Q: Which surface of its target does this antibody Fv cover? The target is a GOLD domain-containing protein from the Parcubacteria group, possibly just one domain: MKEVFIHGFKIKYEESEQAGVNYLLNDLDVNESRVFFDQARDKKYVEFEDDKEGQYTLSYNREGSYTLIRRS

The starting Fv is: VH: EVQLVESGGGLVQPGGSLRLSCAASGYTFRIYQNNWVRQAPGKGLEWVGDIISRLPTANYNQNFKDRFTISRDKSKNTAYLQMNSLRAEDTAVYYCARVFLGDGSPPAFEYWGQGTLVTVSS VL: DIQMTQSPSSLSASVGDRVTITCRASESIEGGLFNSLNWFQQKPGKAPKLLIYSTSSLQSGVPSRFSGSGSGTDFTLTISSLQPEDFATYYCHQWSLSSSAFGQGTKVEIK

A: It covers a helix bearing the target's Glu32, Val35, Phe36 and Gln39, plus the preceding loop and a neighbouring strand. The surface is a hydrophobic patch with a largely acidic rim. Numbering is sequential along each chain, and binder residues are marked heavy or light. Every structure here, and every gain, loss or tie, is computed rather than measured.

Q: Heavy Arg54 forms a salt bridge with the target's Asp51. I'm deciding whether to order heavy R54G. Does it bind better or worse than the starting design?

A: Better; predicted binding improves, making it the incumbent, or best design so far. The glycine backbone hydrogen-bonds to that of the target's Glu49, and heavy Arg30 switches its salt bridge from Glu32 to Asp51. Shedding the side chain probably lets the loop approach the strand.

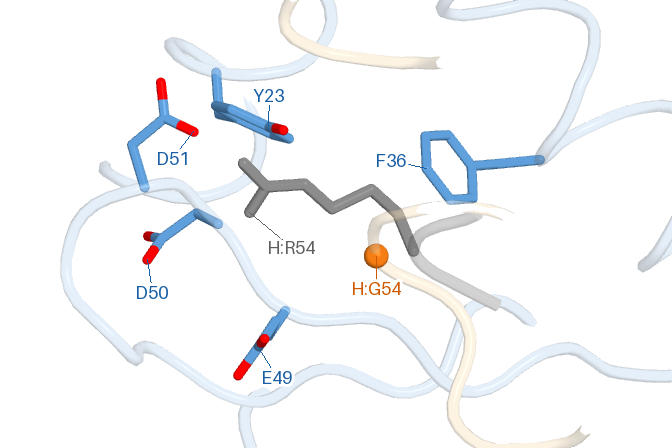
Heavy R54G near the target's Glu49 and Asp51, with the old side chain gray, the new one orange and target residues blue. Dashes in these pictures mark polar contacts in a single prediction; the text goes by what most predictions agree on, which may be fewer bonds.

Q: Heavy Ser53 grazes the target's Phe36. I'm planning to introduce heavy S53Y. What happens?

A: Predicted binding decreases. Tyrosine finds no lasting contact, and the neighbouring backbone bond to Glu49 disappears. The ring may be too bulky here.

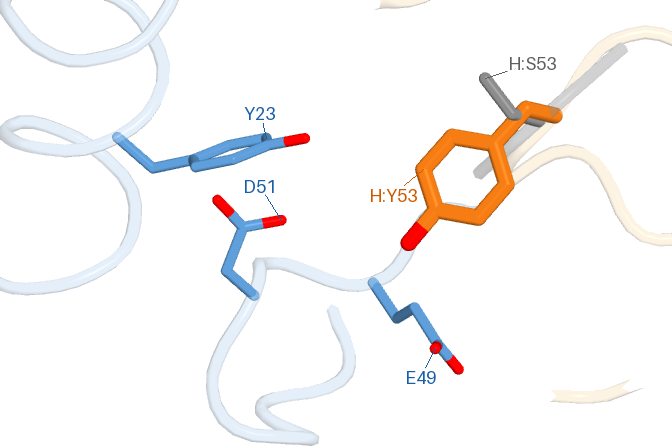
Heavy S53Y with the target's Tyr23, Glu49 and Asp51.

Q: Heavy Asn59 only brushes the target's Lys43. Does heavy N59D undermine what the incumbent does well?

A: No, it is predicted to keep pace, and the incumbent stays. Aspartate forms a salt bridge with Lys43, but the loop loses contacts with the target's Glu47 and Glu49, perhaps cancelling the gain.

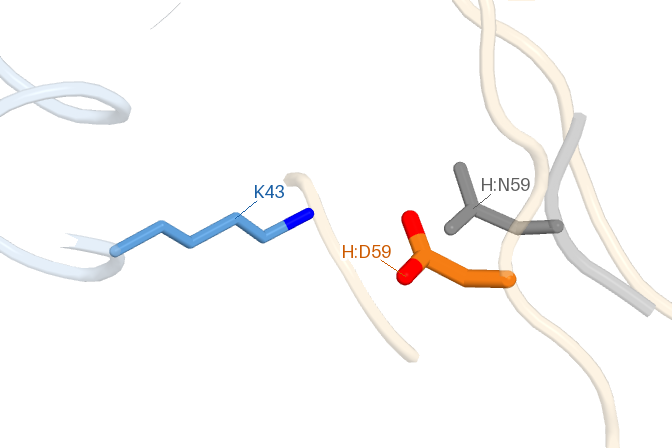
Heavy N59D beside the target's Lys43.

Q: Back to heavy Ser53, at the fringe of the target's Phe36. Should heavy S53E go into affinity maturation?

A: No; it seems to weaken modelled binding. Glutamate also just grazes Phe36, so contacts don't explain the drop. Like tyrosine, it may simply be too large.

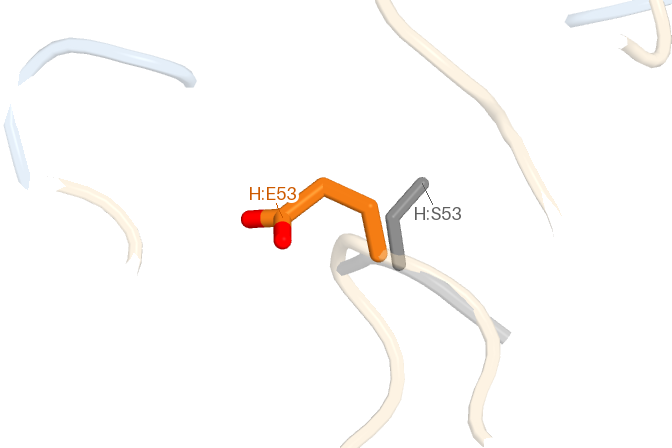
Heavy S53E, with no target residue close enough to be drawn.

Q: Light Leu33 rests against the target's Asn31 and Arg34. Verdict on light L33K?

A: Detrimental, by prediction. Lysine keeps Asn31 but loses Arg34, plausibly because the positive charges repel. Light Phe34 also loses touch with the target's Asp38.

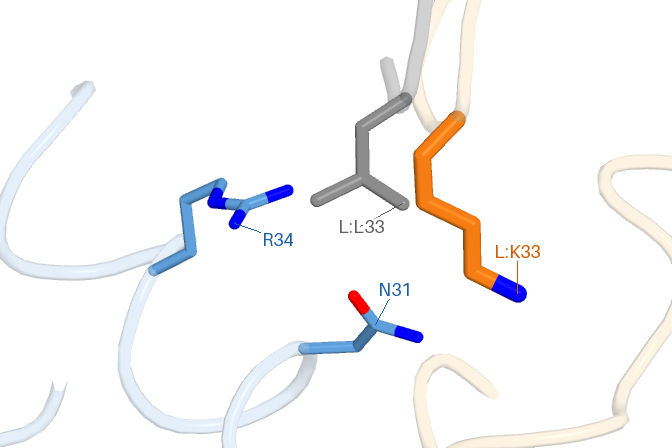
Light L33K with the target's Asn31 and Arg34.

Q: Heavy Asp103 hydrogen-bonds to the target's Asn31 and, through its backbone, to Asp29, whose negative charge lies close to its own. Would heavy D103R be preferred over the incumbent?

A: Yes, it is predicted to bind far better, and it takes over. Arginine keeps the backbone bond and lies along the target's Asp29, Val30 and Asn31, while heavy Phe29 now meets Glu32. No salt bridge appears, so relieved repulsion and broader packing are the likely reasons. The gain comes despite losing the bonds to Asn31 and Glu49.

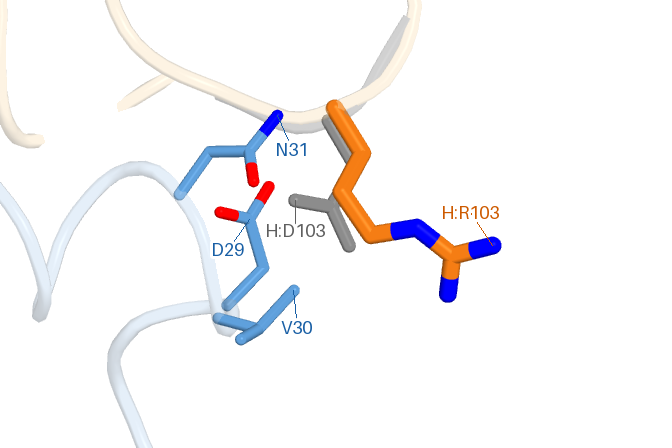
Heavy D103R with the target's Asp29, Val30 and Asn31.

Q: Light Ser98 has no stable contact with the target. If I order light S98D, is it better or worse?

A: Neither; predicted binding is about the same, so it isn't adopted. Aspartate adds a hydrogen bond to the target's Gln39 and a salt bridge to Lys43. Such exposed pairings may barely repay the cost of displacing water.

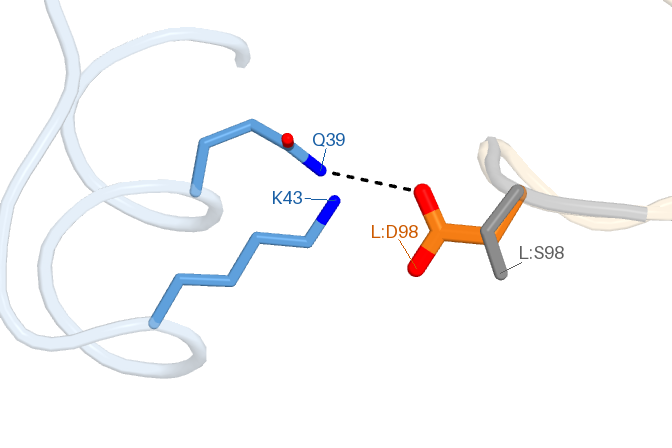
Light S98D with the target's Gln39 and Lys43.

Q: Heavy Ile31 nestles among the target's Leu28, Glu32, Val35 and Phe36, and its backbone bonds to Glu32. What happens if I introduce heavy I31G?

A: Predicted binding falls sharply. Only the backbone bond survives at that position, and heavy Leu101 loses its hold on the target's Glu32 and Val35. The isoleucine appears to be a hydrophobic anchor that also steadies its neighbours.

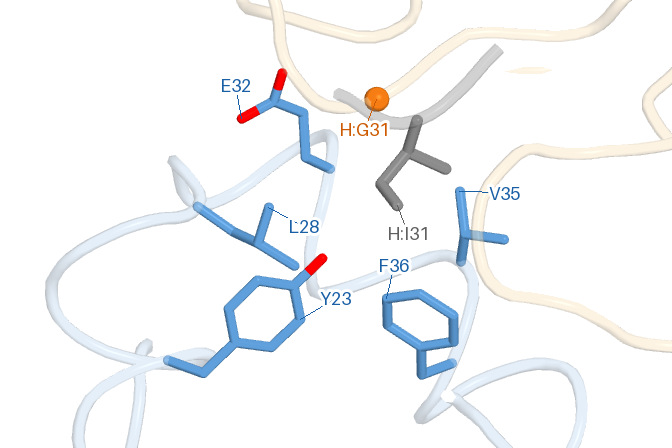
Heavy I31G with the target's Leu28, Glu32, Val35 and Phe36.

Q: Does heavy I31F, in that same hydrophobic patch, undermine the incumbent?

A: Yes, severely, in the predictions. The ring reaches the target's Leu28, Glu32 and Phe36 but misses Val35, and the backbone bonds from heavy residues 30, 31 and 101 to Glu32 vanish. Shape evidently matters as well as hydrophobicity.

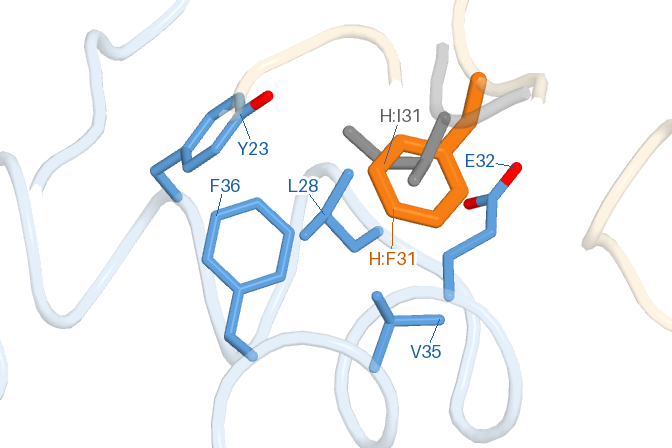
Heavy I31F with the target's Leu28, Glu32, Val35 and Phe36.

Q: Heavy Arg30 contacts the target's Tyr23, Asp27, Leu28 and Glu32 and pairs with Asp51. Light Phe34 covers the target's Arg34, Val35 and Asp38. Should heavy R30H + light F34L go into maturation?

A: No; expected binding is much weaker. Histidine keeps Asp27 and Leu28 but offers Asp51 a hydrogen bond in place of the salt bridge, while leucine makes no steady contact. Either substitution could be responsible.

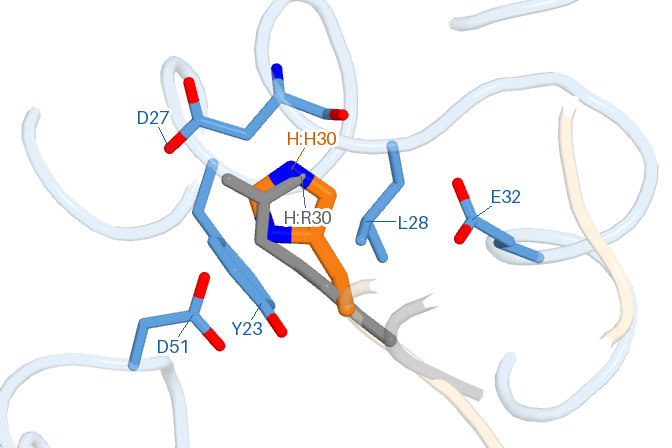
Heavy R30H with the target's Tyr23, Asp27, Leu28, Glu32 and Asp51.

Q: Heavy Phe29 leans on the target's Glu32, and light Leu97 skims Asp38 and Gln39. Verdict on heavy F29H + light L97D?

A: Strongly detrimental, as modelled. Histidine loses Glu32, aspartate merely brushes Gln39, and heavy Arg103 stops packing against the target's Asp29 and Val30. An acid near Asp38 may be unwelcome, but the substitutions' effects can't be separated.

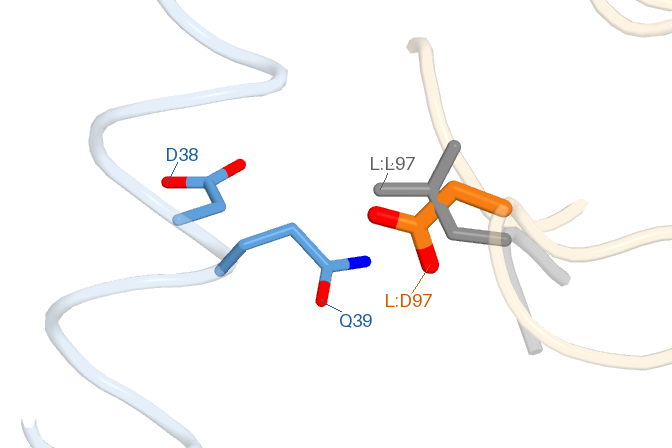
Light L97D with the target's Asp38 and Gln39.

Q: Heavy Gly54 now lightly touches the target's Phe36 and the strand from Glu47 to Glu49. Would heavy G54M be preferred?

A: No, the incumbent is predicted to bind far better. Methionine presses against Phe36, but heavy Phe29 loses the target's Glu32, and heavy Arg30 loses its packing on Asp27 and backbone bond to Glu32. A long side chain here seems to displace the adjacent loop.

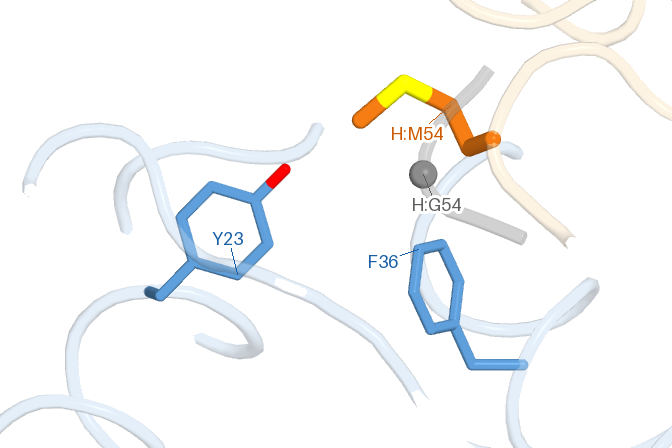
Heavy G54M with the target's Tyr23 and Phe36.

Q: Heavy Gly102 sits just within reach of the target's Asp29, Asn31 and Glu32. I'm weighing an order for heavy G102L. Better or worse?

A: Much worse; computed binding drops. Leucine lies against Asp29 and Glu32, and heavy Arg103 gains a salt bridge to Asp29. However, heavy Phe29 and Arg30 lose contacts with Glu32, and heavy Ile31 leaves the target's Val35. The added bulk probably disturbs the central packing.

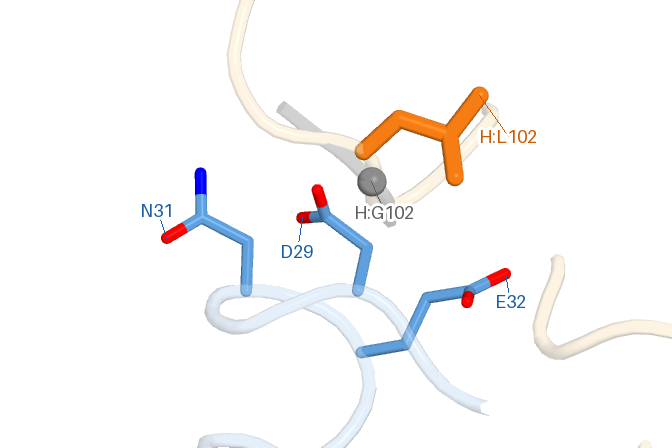
Heavy G102L with the target's Asp29, Asn31 and Glu32.

Q: Heavy Ile31 fills the target's hydrophobic patch, and heavy Gly102 borders its Asp29 and Glu32. What happens with heavy I31F + G102E?

A: Predicted binding decreases greatly, and no reliable binding arrangement emerges, so new contacts can't be described. I31F already fares badly alone; glutamate among acids might add repulsion, but its share is unknown.

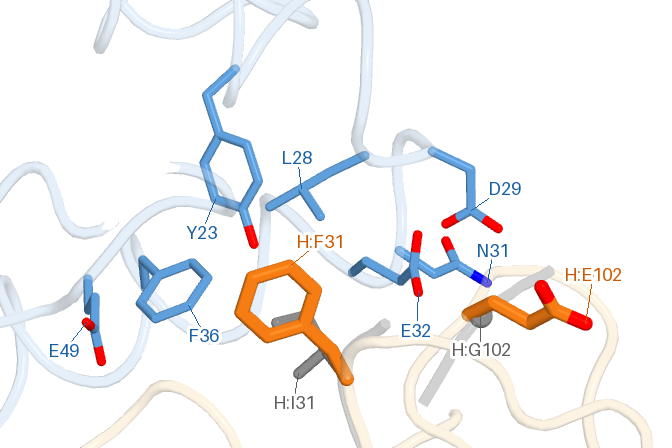
Heavy I31F + G102E laid onto the incumbent's pose, with target residues including Leu28, Asp29, Glu32 and Phe36.

Q: Heavy Ile52 makes only glancing contact with the target's Val35. Does heavy I52M undermine the incumbent?

A: Yes, predicted binding weakens. Methionine packs against Val35, and heavy Lys74 gains a salt bridge with the target's Glu49, so the contacts don't account for it. Perhaps the branched isoleucine supports the loop better.

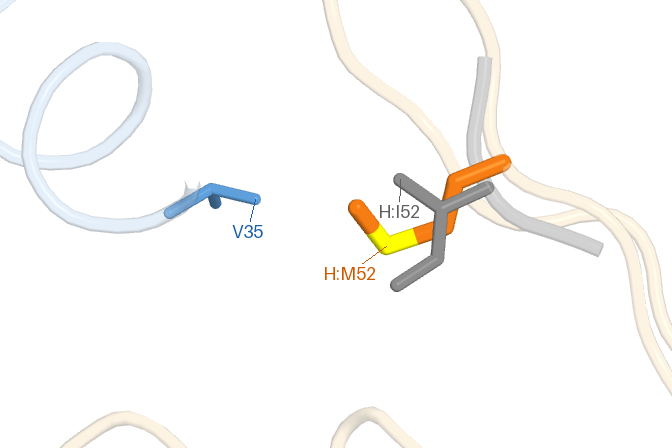
Heavy I52M beside the target's Val35.

Q: Again heavy Gly102, skirting the target's Asp29, Asn31 and Glu32. Should heavy G102K go into maturation?

A: Optional; modelled binding seems unaffected, and the incumbent remains. Lysine forms a salt bridge with Asp29 and rests on Glu32, yet heavy Phe29, Arg30 and Ile31 suffer the same losses as with leucine. The favorable charge apparently offsets the cost of bulk.

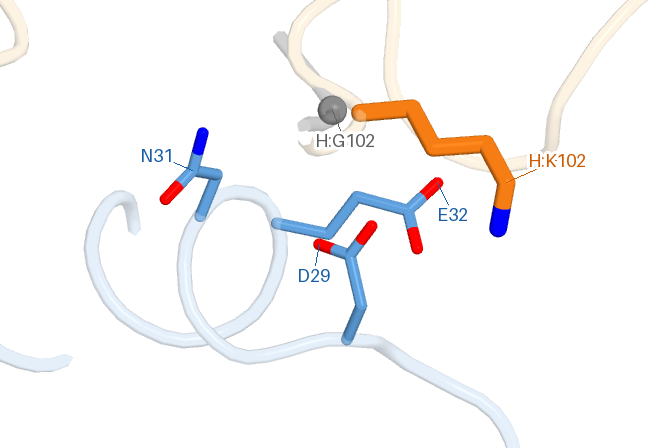
Heavy G102K with the target's Asp29, Asn31 and Glu32.

Q: Heavy Gly54 grazes the target's Phe36 and nearby strand, while light Leu33 contacts Asn31 and Arg34. Verdict on heavy G54R + light L33Y?

A: Detrimental, according to the predictions. The restored arginine contacts Phe36 and the target's Asp50 backbone and pairs with Asp51, but heavy Phe29 and Arg30 are disturbed as with G54M. Tyrosine retains only Asn31. The earlier advantage of glycine makes arginine a suspect, though tyrosine may contribute.

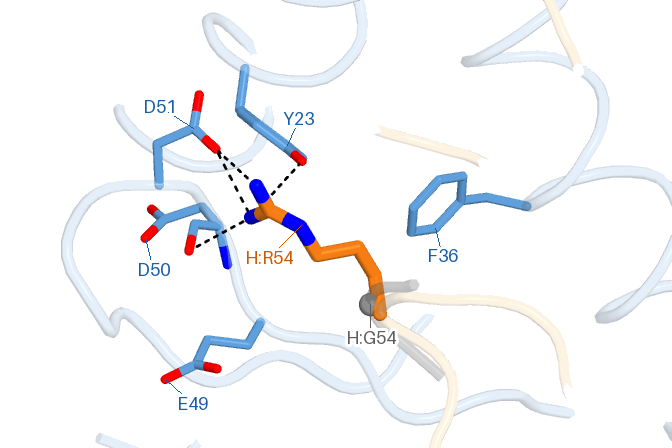
Heavy G54R with the target's Phe36, Glu49, Asp50 and Asp51.

Q: Heavy Leu55 lies on the target's Phe36 and Gln39, whereas heavy Phe109 has no consistent target contact. Would heavy L55M + F109M be preferred?

A: Yes, it is predicted to bind better and becomes the incumbent. Heavy Met55 keeps both contacts and extends to the target's Val46; heavy Met109 stays off the interface. Heavy Ile52 packs against Val35, and hydrogen bonds return between heavy Gly54 and Glu49 and between heavy Asn59 and Lys43. A flexible side chain may fit better between helix and strand, but an indirect effect from heavy Met109 is also possible.

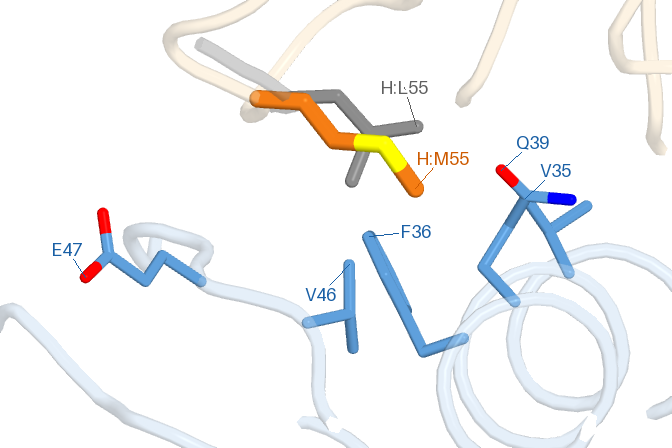
Heavy L55M with the target's Phe36, Gln39 and Val46.

Q: Which design is best overall?

A: The one carrying heavy R54G + L55M + D103R + F109M, with the light chain unchanged. It is predicted to bind far better than the start, with a confidently modelled interface. Its sequence is: VH: EVQLVESGGGLVQPGGSLRLSCAASGYTFRIYQNNWVRQAPGKGLEWVGDIISGMPTANYNQNFKDRFTISRDKSKNTAYLQMNSLRAEDTAVYYCARVFLGRGSPPAMEYWGQGTLVTVSS VL: DIQMTQSPSSLSASVGDRVTITCRASESIEGGLFNSLNWFQQKPGKAPKLLIYSTSSLQSGVPSRFSGSGSGTDFTLTISSLQPEDFATYYCHQWSLSSSAFGQGTKVEIK

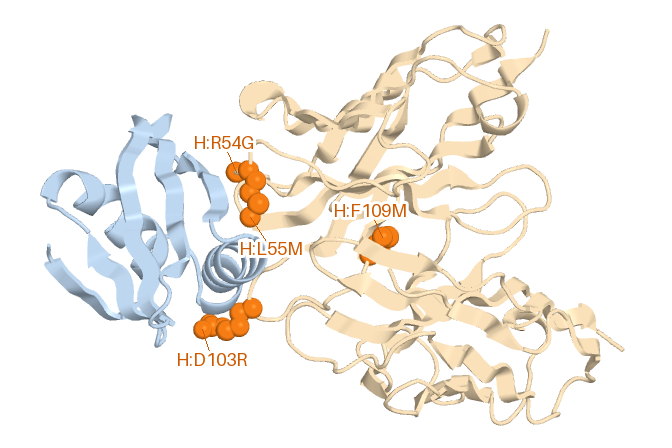
The final complex, with the target pale blue, the binder pale orange and side chains that differ from the start as orange spheres.

Q: What does this target want from a binder?

A: The predictions favor a closely fitted hydrophobic cover over the target's Leu28, Val35 and Phe36. Isoleucine at heavy 31 is central, supported by heavy Ile52, Met55 and Leu101. Light Leu33, Phe34 and Leu97 cover the helix from Asn31 to Gln39, although the latter two were changed only alongside other substitutions.

At the acidic rim, they favor arginine at heavy 103 beside the target's Asp29, and probably keeping heavy Arg30. They also favor small residues where the loops approach: serine at heavy 53, glycine at heavy 54, and glycine at heavy 102, where lysine only breaks even.

They argue against shrinking or enlarging heavy Ile31, crowding those close approaches, and placing like charges beside the target's Asp29 or Arg34. Extra salt bridges to its Lys43 bring no predicted gain, and a new contact seems to be worth little if it disturbs the fit around Glu32 and Val35.